# Editing a minibinder against a phage N-acetyltransferase

The target was an N-acetyltransferase from unclassified Caudoviricetes.

Target sequence: MGLEYQFIDDVSNRGLAFFWEKAKSSGRLEKFFYDRPEVSLPDFIRWCRNGSNLPWFILLNGELLAMFALNNVSGRTAWGHFCTLPCGVRRYEGMPLQIAVTVGMLAQWLYARKDGEYAIDRVLGTVAATNEPALKVAHLAGGRDVARLPGSCYIYSRRQNIDGIVTEHTRMTVPVSGLDL

Starting binder: MKYTPEEMMFLTITALFAIMKKSGKKKLTDEIFEKAYKLFEKNTDLTEKEKEKYRKKFKKRAEKMAKKMFGN

Predicted complex (target, then binder):
């Protein structure tokens, strides 16, 4: 296993532009921001910088794989979002890279401590019910469906409200349950 | 969901170093290694013979990752 992951939350505008271009050209940006018109590079930068969205970027051996973000942090619950670039669907020793980095990011969030206490107990996510690949990634990373909300996901490209599936990840459900340093 | 031992090793090591990075831990101490390895072992159905094999594999891969990330 010669893989080195970097989890970066300190990203330059040049790095954000690079991610934006890769995500846009692969259709992944539209899937991440599914509820609105095309997100321009300046809007993406503002979204990453506004302080309400806490983005993390994942590199594998220097290659950009994904963005993960937390927002709406309330108490010890936060909402998690992911955007995996196409290179993240590659496999290493039978494991899709996007699953491994998703588990890694969840572990970082769920096992992080502040003043000796876990900072977050639950990461919730919303996935449009028609987005089967994203649901599969969530489930493989140890997520459980905890609600189905009728019409809660507005899909701009379809001008249609689609049911949203609420997923939940906790230290009890992730594949590395019990990894407490 | 069940993962093979190789898959579980990859997941466990990925998560280990993600947590270490976030918490500012820069050395794979024996204590940290043992916690991660015991979790890996608990999450796989290894025979007693396989445990010896996979402990060596896990240690080698974790130490290689630590060297890449922290230079030690």
């Amino acid at each position: 296993m010669g893989l080195e992951y970097q989890f970066i939350d300190d990203v330059s505008n040049r790095g954000l532009a690079f991610f934006w271009e890769k995500a846009k050209s692969s259709g992944r940006l539209e899937k991440f921001f599914y509820d609105r018109p095309e997100v321009s590079l300046p809007d993406f930068i503002r979204w990453c910088r506004n302080g309400s969205n806490l983005p993390w970027f994942i590199l594998l051996n220097g290659e950009l794989l994904a963005m993960f973000a937390l927002n709406n942090v309330s108490g010890r619950t936060a909402w998690g979002h992911f955007c995996t670039l196409p290179c993240g669907v590659r496999r290493y020793e039978g494991m899709p890279l996007q699953i491994a980095v998703t588990v890694g990011m969840l572990a970082q969030w769920l096992y992080a401590r502040k003043d000796g206490e876990y900072a977050i107990d639950r990461v919730l996510g919303t996935v449009a019910a028609t987005n089967e690949p994203a649901l599969k990634v969530a489930h493989l990373a140890g997520g459980r469906d905890v609600a189905r909300l009728p019409g809660s996901c507005y899909i701009y490209s379809r001008r249609q409200n689609i049911d949203g599936i609420v997923t939940e990840h906790t230290r009890m459900t992730v594949p590395v349950s019990g990894l407490d340093l | 969901m069940k993962y093979t031992p190789e898959e579980m090793m990859f997941l466990t090591i990925t998560a280990l170093f993600a947590i270490m990075k976030k918490s500012g831990k820069k050395k794979l101490t024996d204590e940290i290694f043992e916690k991660a390895y015991k979790l890996f072992e608990k999450n796989t159905d290894l025979t007693e013979k396989e445990k010896e094999k996979y402990r060596k594999k896990f240690k080698k891969r974790a130490e290689k990752m630590a060297k890449k990330m922290f230079g030690n």

None of these binders was made or assayed; all structures and outcomes were computed.

## 1. L16I

Leu16, in the binder's first helix, rested against the target's Leu181. The predicted call on L16I: worse.

Ile16 kept that contact and also reached the target's Leu179, so the contacts did not explain the decline. Branching close to the backbone may have suited the helix less well. The starting design remained the template, the best design so far and the basis for further edits.

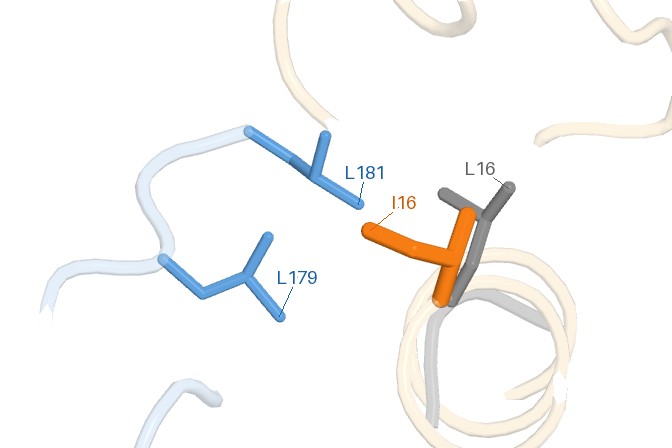
L16I beside target Leu179 and Leu181, with the old side chain gray, the new one orange and target residues blue. In every panel, a dashed line is a polar contact in that particular model; the text counts only contacts that most of the models share.

## 2. T14V, K25W and A36M

Thr14 in helix 1 lay against the target's Tyr5. Lys25 in a loop and Ala36 in helix 2 grazed the target's Leu181 and Leu179, respectively. The computed outcome: a greatly destabilized complex.

The binder could not be placed reliably, and the edits were dropped. A lost hydroxyl or crowding by the larger side chains might have been responsible.

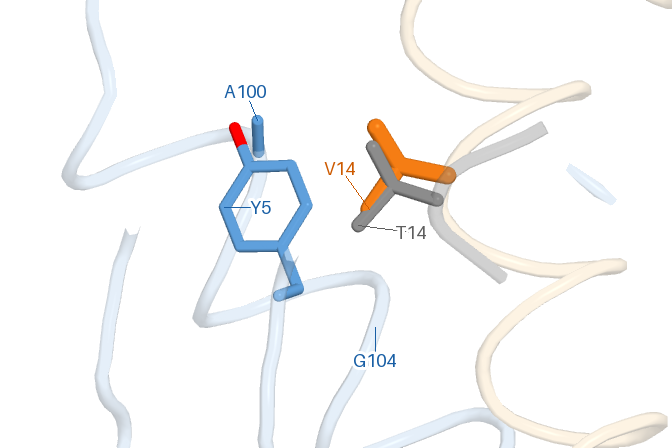
T14V with target Tyr5, Ala100 and Gly104.

## 3. E7L and K68R

Glu7 in helix 1 touched the target's Met95, while Lys68 in helix 3 met the target's Glu4 and hydrogen-bonded to its Gly2 backbone. The predicted verdict on this variant: a severely impaired binder.

No trustworthy arrangement emerged to explain why, and the effects of the two edits could not be separated. The template stood.

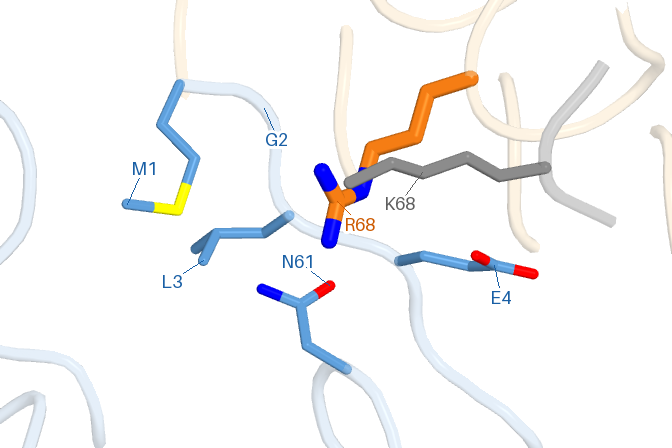
K68R with target Met1, Gly2, Leu3, Glu4 and Asn61.

## 4. K35E and N43R

In helix 2, Lys35 hydrogen-bonded to the backbone of the target's Asp180, and Asn43 brushed its Pro175 and Ser177. In this binder, the pair of edits sharply reduced predicted binding.

The binding geometry was uncertain, and neither edit was kept. Repulsion between the new glutamate and the target's Asp180 was one possible cause, and arginine's bulk another.

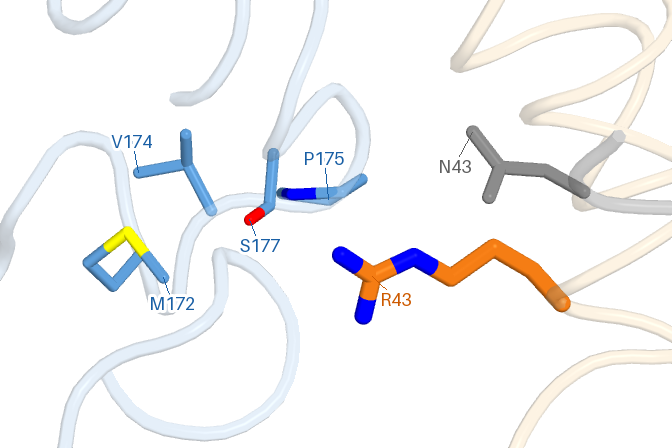
N43R with target Met172, Val174, Pro175 and Ser177.

## 5. E7Q

The binder's Glu7 leaned on the target's loop residue Met95. Against the target, the E7Q form was predicted to perform better than the template.

Gln7 retained Met95, touched the target's Gly94 and hydrogen-bonded to its backbone. An amide can donate a hydrogen bond where a carboxylate cannot, which probably helped, as might removing a negative charge near the target's Glu93. This variant became the template.

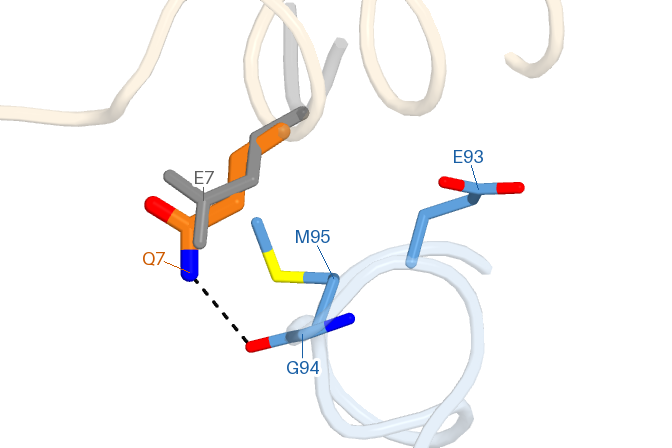
E7Q with target Glu93, Gly94 and Met95.

## 6. L11I

Leu11 in helix 1 nestled among the target's Met95, Ile99, Ala100 and Val103. The modeled complex suggested that L11I left binding about the same.

Of those partners, Ile11 kept Met95 and Val103. Elsewhere, the binder's Tyr3 and Thr14 gained packing against the target's Leu140 and Ala100, respectively, but Gln7 lost its packing on target Gly94, and Glu6 neared the target's like-charged Glu93. Gains and losses may have canceled. The edit was not adopted.

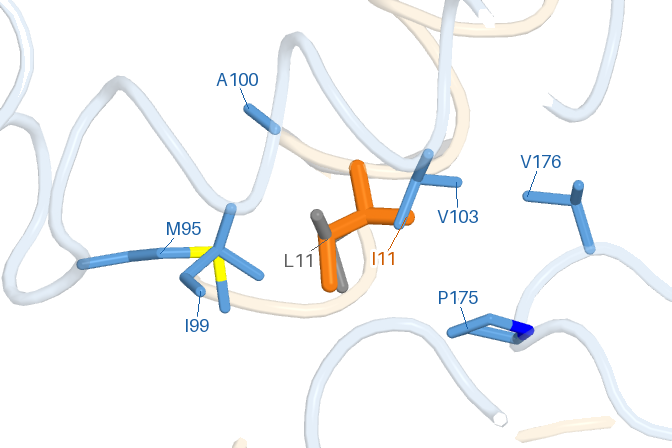
L11I with target Met95, Ile99, Ala100 and Val103.

## 7. E6W and L39I

Glu6 in helix 1 scarcely reached the target's Glu93, while Leu39 in helix 2 lay on its Val176, Ser177 and Leu179. The predicted call on the pair: better.

Trp6 settled against Glu93, and Ile39 exchanged Ser177 for the target's Gly178. The binder's Leu11 and Lys64 gained target Pro175 and Met1, respectively, while its Gln7 and Phe10 lost packing on target Gly94 and Tyr5. Replacing an acid beside Glu93 plausibly relieved repulsion, although neither edit was tested alone. Both entered the template.

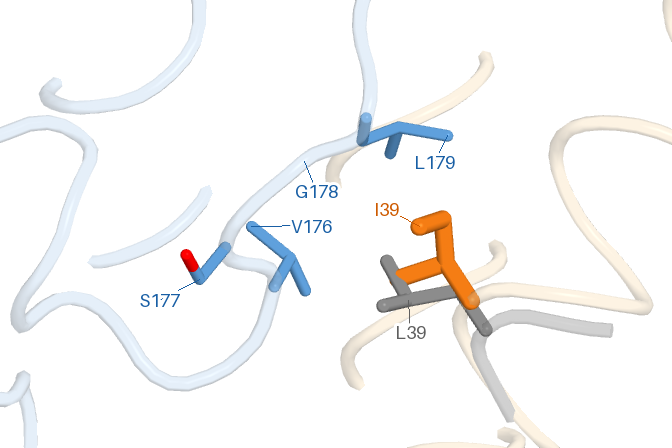
L39I with target Val176, Ser177, Gly178 and Leu179.

## 8. Q7G, F10M and R61Q

Gln7 engaged the target's Gly94 and Met95. Phe10, also in helix 1, touched target Leu3, Tyr92, Met95 and Ala100, and Arg61 in helix 3 formed a salt bridge with target Glu93. The computed outcome: a much less stable complex.

No dependable placement was found, and the template was retained. Removing both the hydrogen-bonding amide and the positive charge may have released this target loop, and glycine could also have weakened the helix.

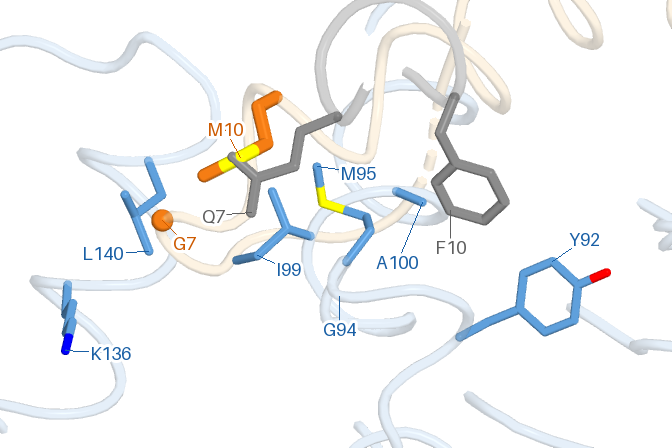
F10M and Q7G laid onto the earlier design's pose, near target Tyr92, Gly94, Met95 and Ala100.

## 9. F10M and M65E

Phe10 contacted the target's Leu3, Tyr92, Met95 and Ala100, and Met65 in helix 3 contacted its Leu3 and Tyr5. The predicted verdict: a roughly equivalent binder.

Met10 kept only Leu3 and Met95, while Glu65 touched target Gly2 and Leu3 and hydrogen-bonded to the latter's backbone. The binder's Trp6 and Leu11 lost packing on target Glu93 and Pro175, respectively. Perhaps the new bond compensated, or the aromatic ring mattered little. Neither edit was carried forward.

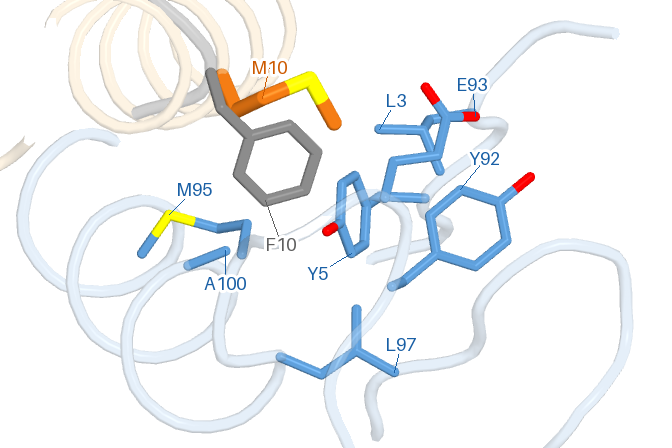
F10M with target Leu3, Tyr92, Met95 and Ala100.

## 10. T12D and L16F

In helix 1, Thr12 skimmed the target's Val176 and Leu179, and Leu16 met its Leu181. In this binder, the edits were predicted to reduce binding drastically.

The modeled position was too uncertain to give contacts. A charge beside hydrophobic residues could have been costly, as could fitting a rigid ring at position 16. Both edits were discarded.

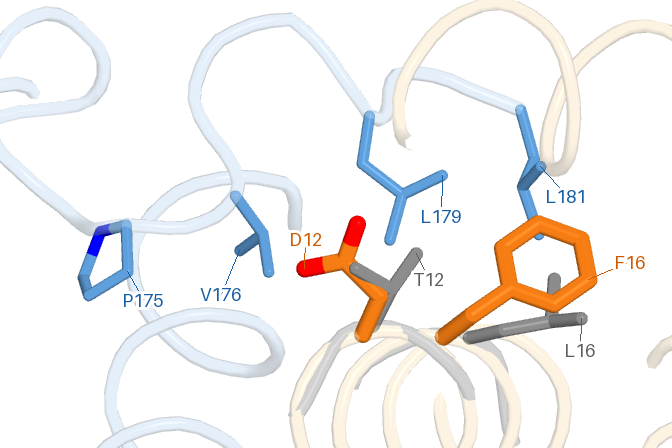
T12D and L16F laid onto the earlier design's pose, near target Pro175, Val176, Leu179 and Leu181.

## 11. L11I

In the current template, Leu11 touched the target's Pro175 as well as Met95, Ile99, Ala100 and Val103. The L11I form was predicted to perform on a par with the template.

Ile11 again held just Met95 and Val103, suggesting that hydrophobic contact with these residues sufficed. The template kept leucine.

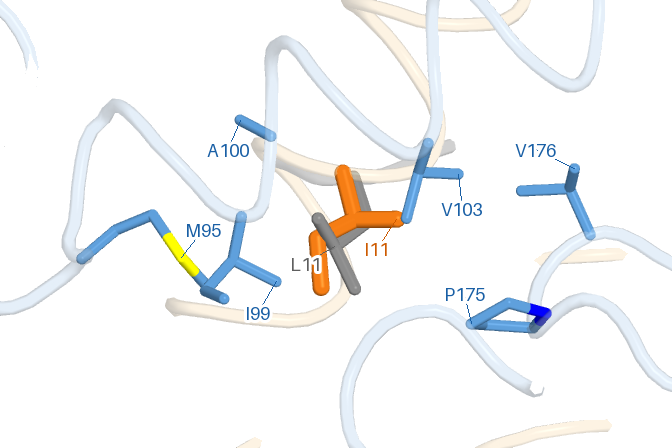
L11I with target Met95, Ile99, Ala100, Val103 and Pro175.

## 12. K35E and K64D

Lys35 now only grazed the target's Asp180 and Leu181, while Lys64 in helix 3 rested on its Met1. The modeled complex suggested that these edits loosened binding.

Glu35 made glancing contact with target Gly178 and Asp180, and Asp64 had no consistent partner. The binder also lost packing from Lys25 to target Leu181 and from Ile39 to target Val176, along with Asn43's hydrogen bond to the target's Pro175 backbone. Repulsion near Asp180 may have disturbed this whole stretch, though Asp64 could have contributed. The template was unchanged.

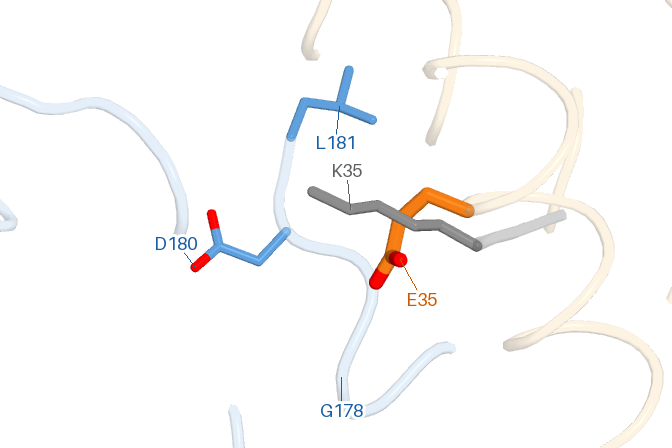
K35E with target Gly178, Asp180 and Leu181.

## 13. L11N, I39V and K64N

Leu11 occupied the hydrophobic patch around the target's Met95 and Val103. Ile39 lay on target Val176, Gly178 and Leu179, and Lys64 on target Met1. The predicted call: far worse.

Asn11 retained only Val103, Asn64 found no lasting contact, and Gln7 lost its hydrogen bond to target Gly94. Val39 preserved its predecessor's partners. A polar amide in the hydrophobic patch seemed the likeliest cause, but it was not isolated. The variant was set aside.

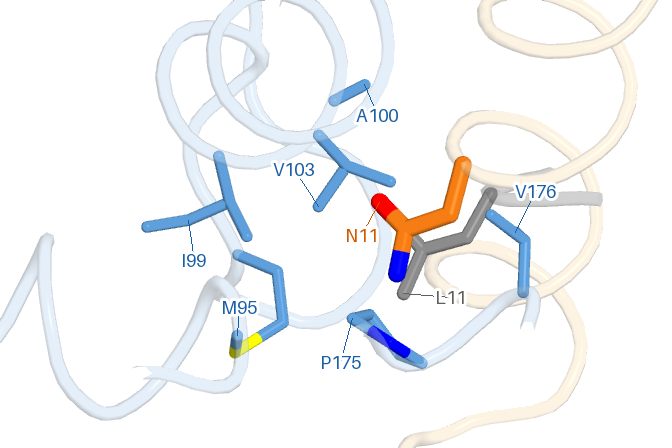
L11N with target Met95, Ile99, Ala100, Val103 and Pro175.

## 14. K42M and N43D

In helix 2, Lys42 lightly touched the target's Ser177, and Asn43 hydrogen-bonded to its Pro175 backbone. The computed outcome: a strongly destabilized complex.

Met42 made no persistent contact, and Asp43 merely brushed target Val176. Proline's backbone can only accept a hydrogen bond, and charged aspartate cannot donate one, which may explain part of the loss. Neither edit was kept.

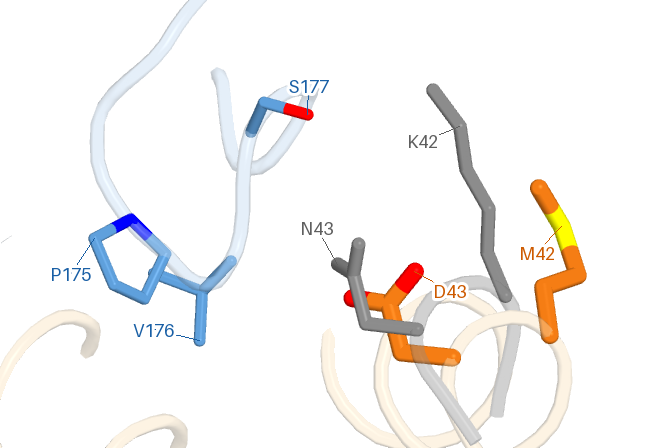
N43D and K42M with target Pro175, Val176 and Ser177.

## 15. F10V, L11I and I39V

Phe10 touched the target's Leu3, Tyr92, Met95 and Ala100, and Leu11 filled the neighboring hydrophobic patch. Ile39 met target Val176, Gly178 and Leu179. The predicted verdict: an improved binder.

Val10 kept only Met95, Ile11 held Met95 and Val103, and Val39 retained the same partners. The binder's Ala18 shifted from target Phe7 to Tyr5, while its Thr14 and Trp6 lost packing on target Tyr5 and Glu93, respectively. These contacts did not explain the gain, although smaller side chains may have let the helices seat more comfortably. All three edits were kept.

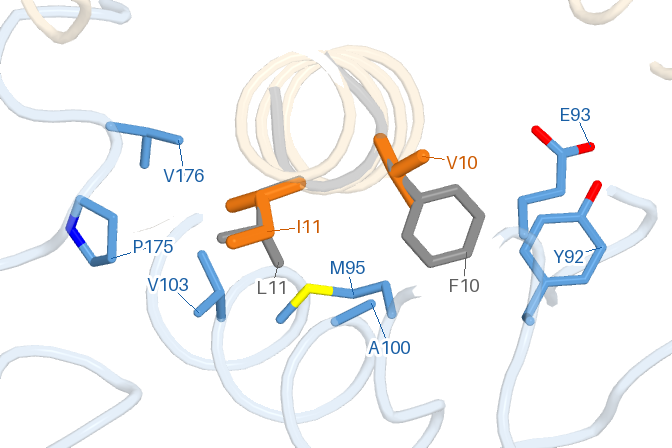
L11I and F10V with target Tyr92, Met95, Ala100 and Val103.

## The resulting design and the target's preferences

Variant 15 was the best overall. It carried E6W, E7Q, F10V, L11I and L39V, and was predicted to bind far better than the start, with a confidently modeled interface.

Final binder: MKYTPWQMMVITITALFAIMKKSGKKKLTDEIFEKAYKVFEKNTDLTEKEKEKYRKKFKKRAEKMAKKMFGN

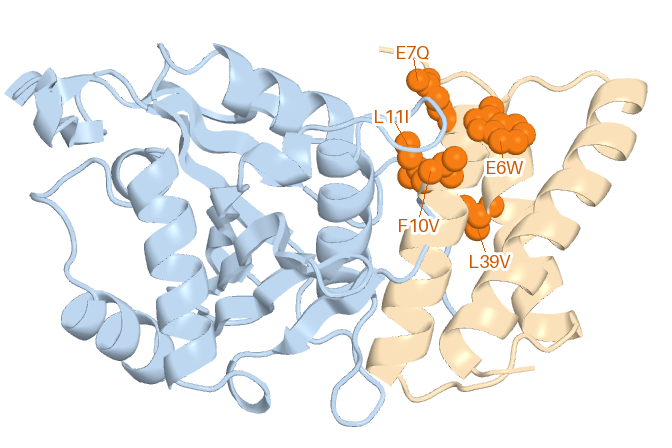
The final complex, with the target pale blue, the binder pale orange and side chains that differ from the start as orange spheres.

The predictions favored a hydrophobic center: leucine or isoleucine at binder position 11 against the target's Met95 and Val103, beside a nonpolar residue at 10 that did not need to be aromatic. The target's tail, from Val176 to Leu181, was covered by the binder's Ala15, Leu16, Ile19, Ile32 and an aliphatic residue at 39, though positions 15, 19 and 32 were never varied.

Around that center, the favored design hydrogen-bonded to the target's backbone through Trp6 to Glu93, Gln7 to Gly94 and Asn43 to Pro175, and kept Arg61's salt bridge to target Glu93.

The predictions disfavored isoleucine at binder position 16. With less certainty, because the edits came in groups, they also argued against a polar residue at 11, acids at 12, 35, 43 or 64, and losing Gln7 and Arg61 together.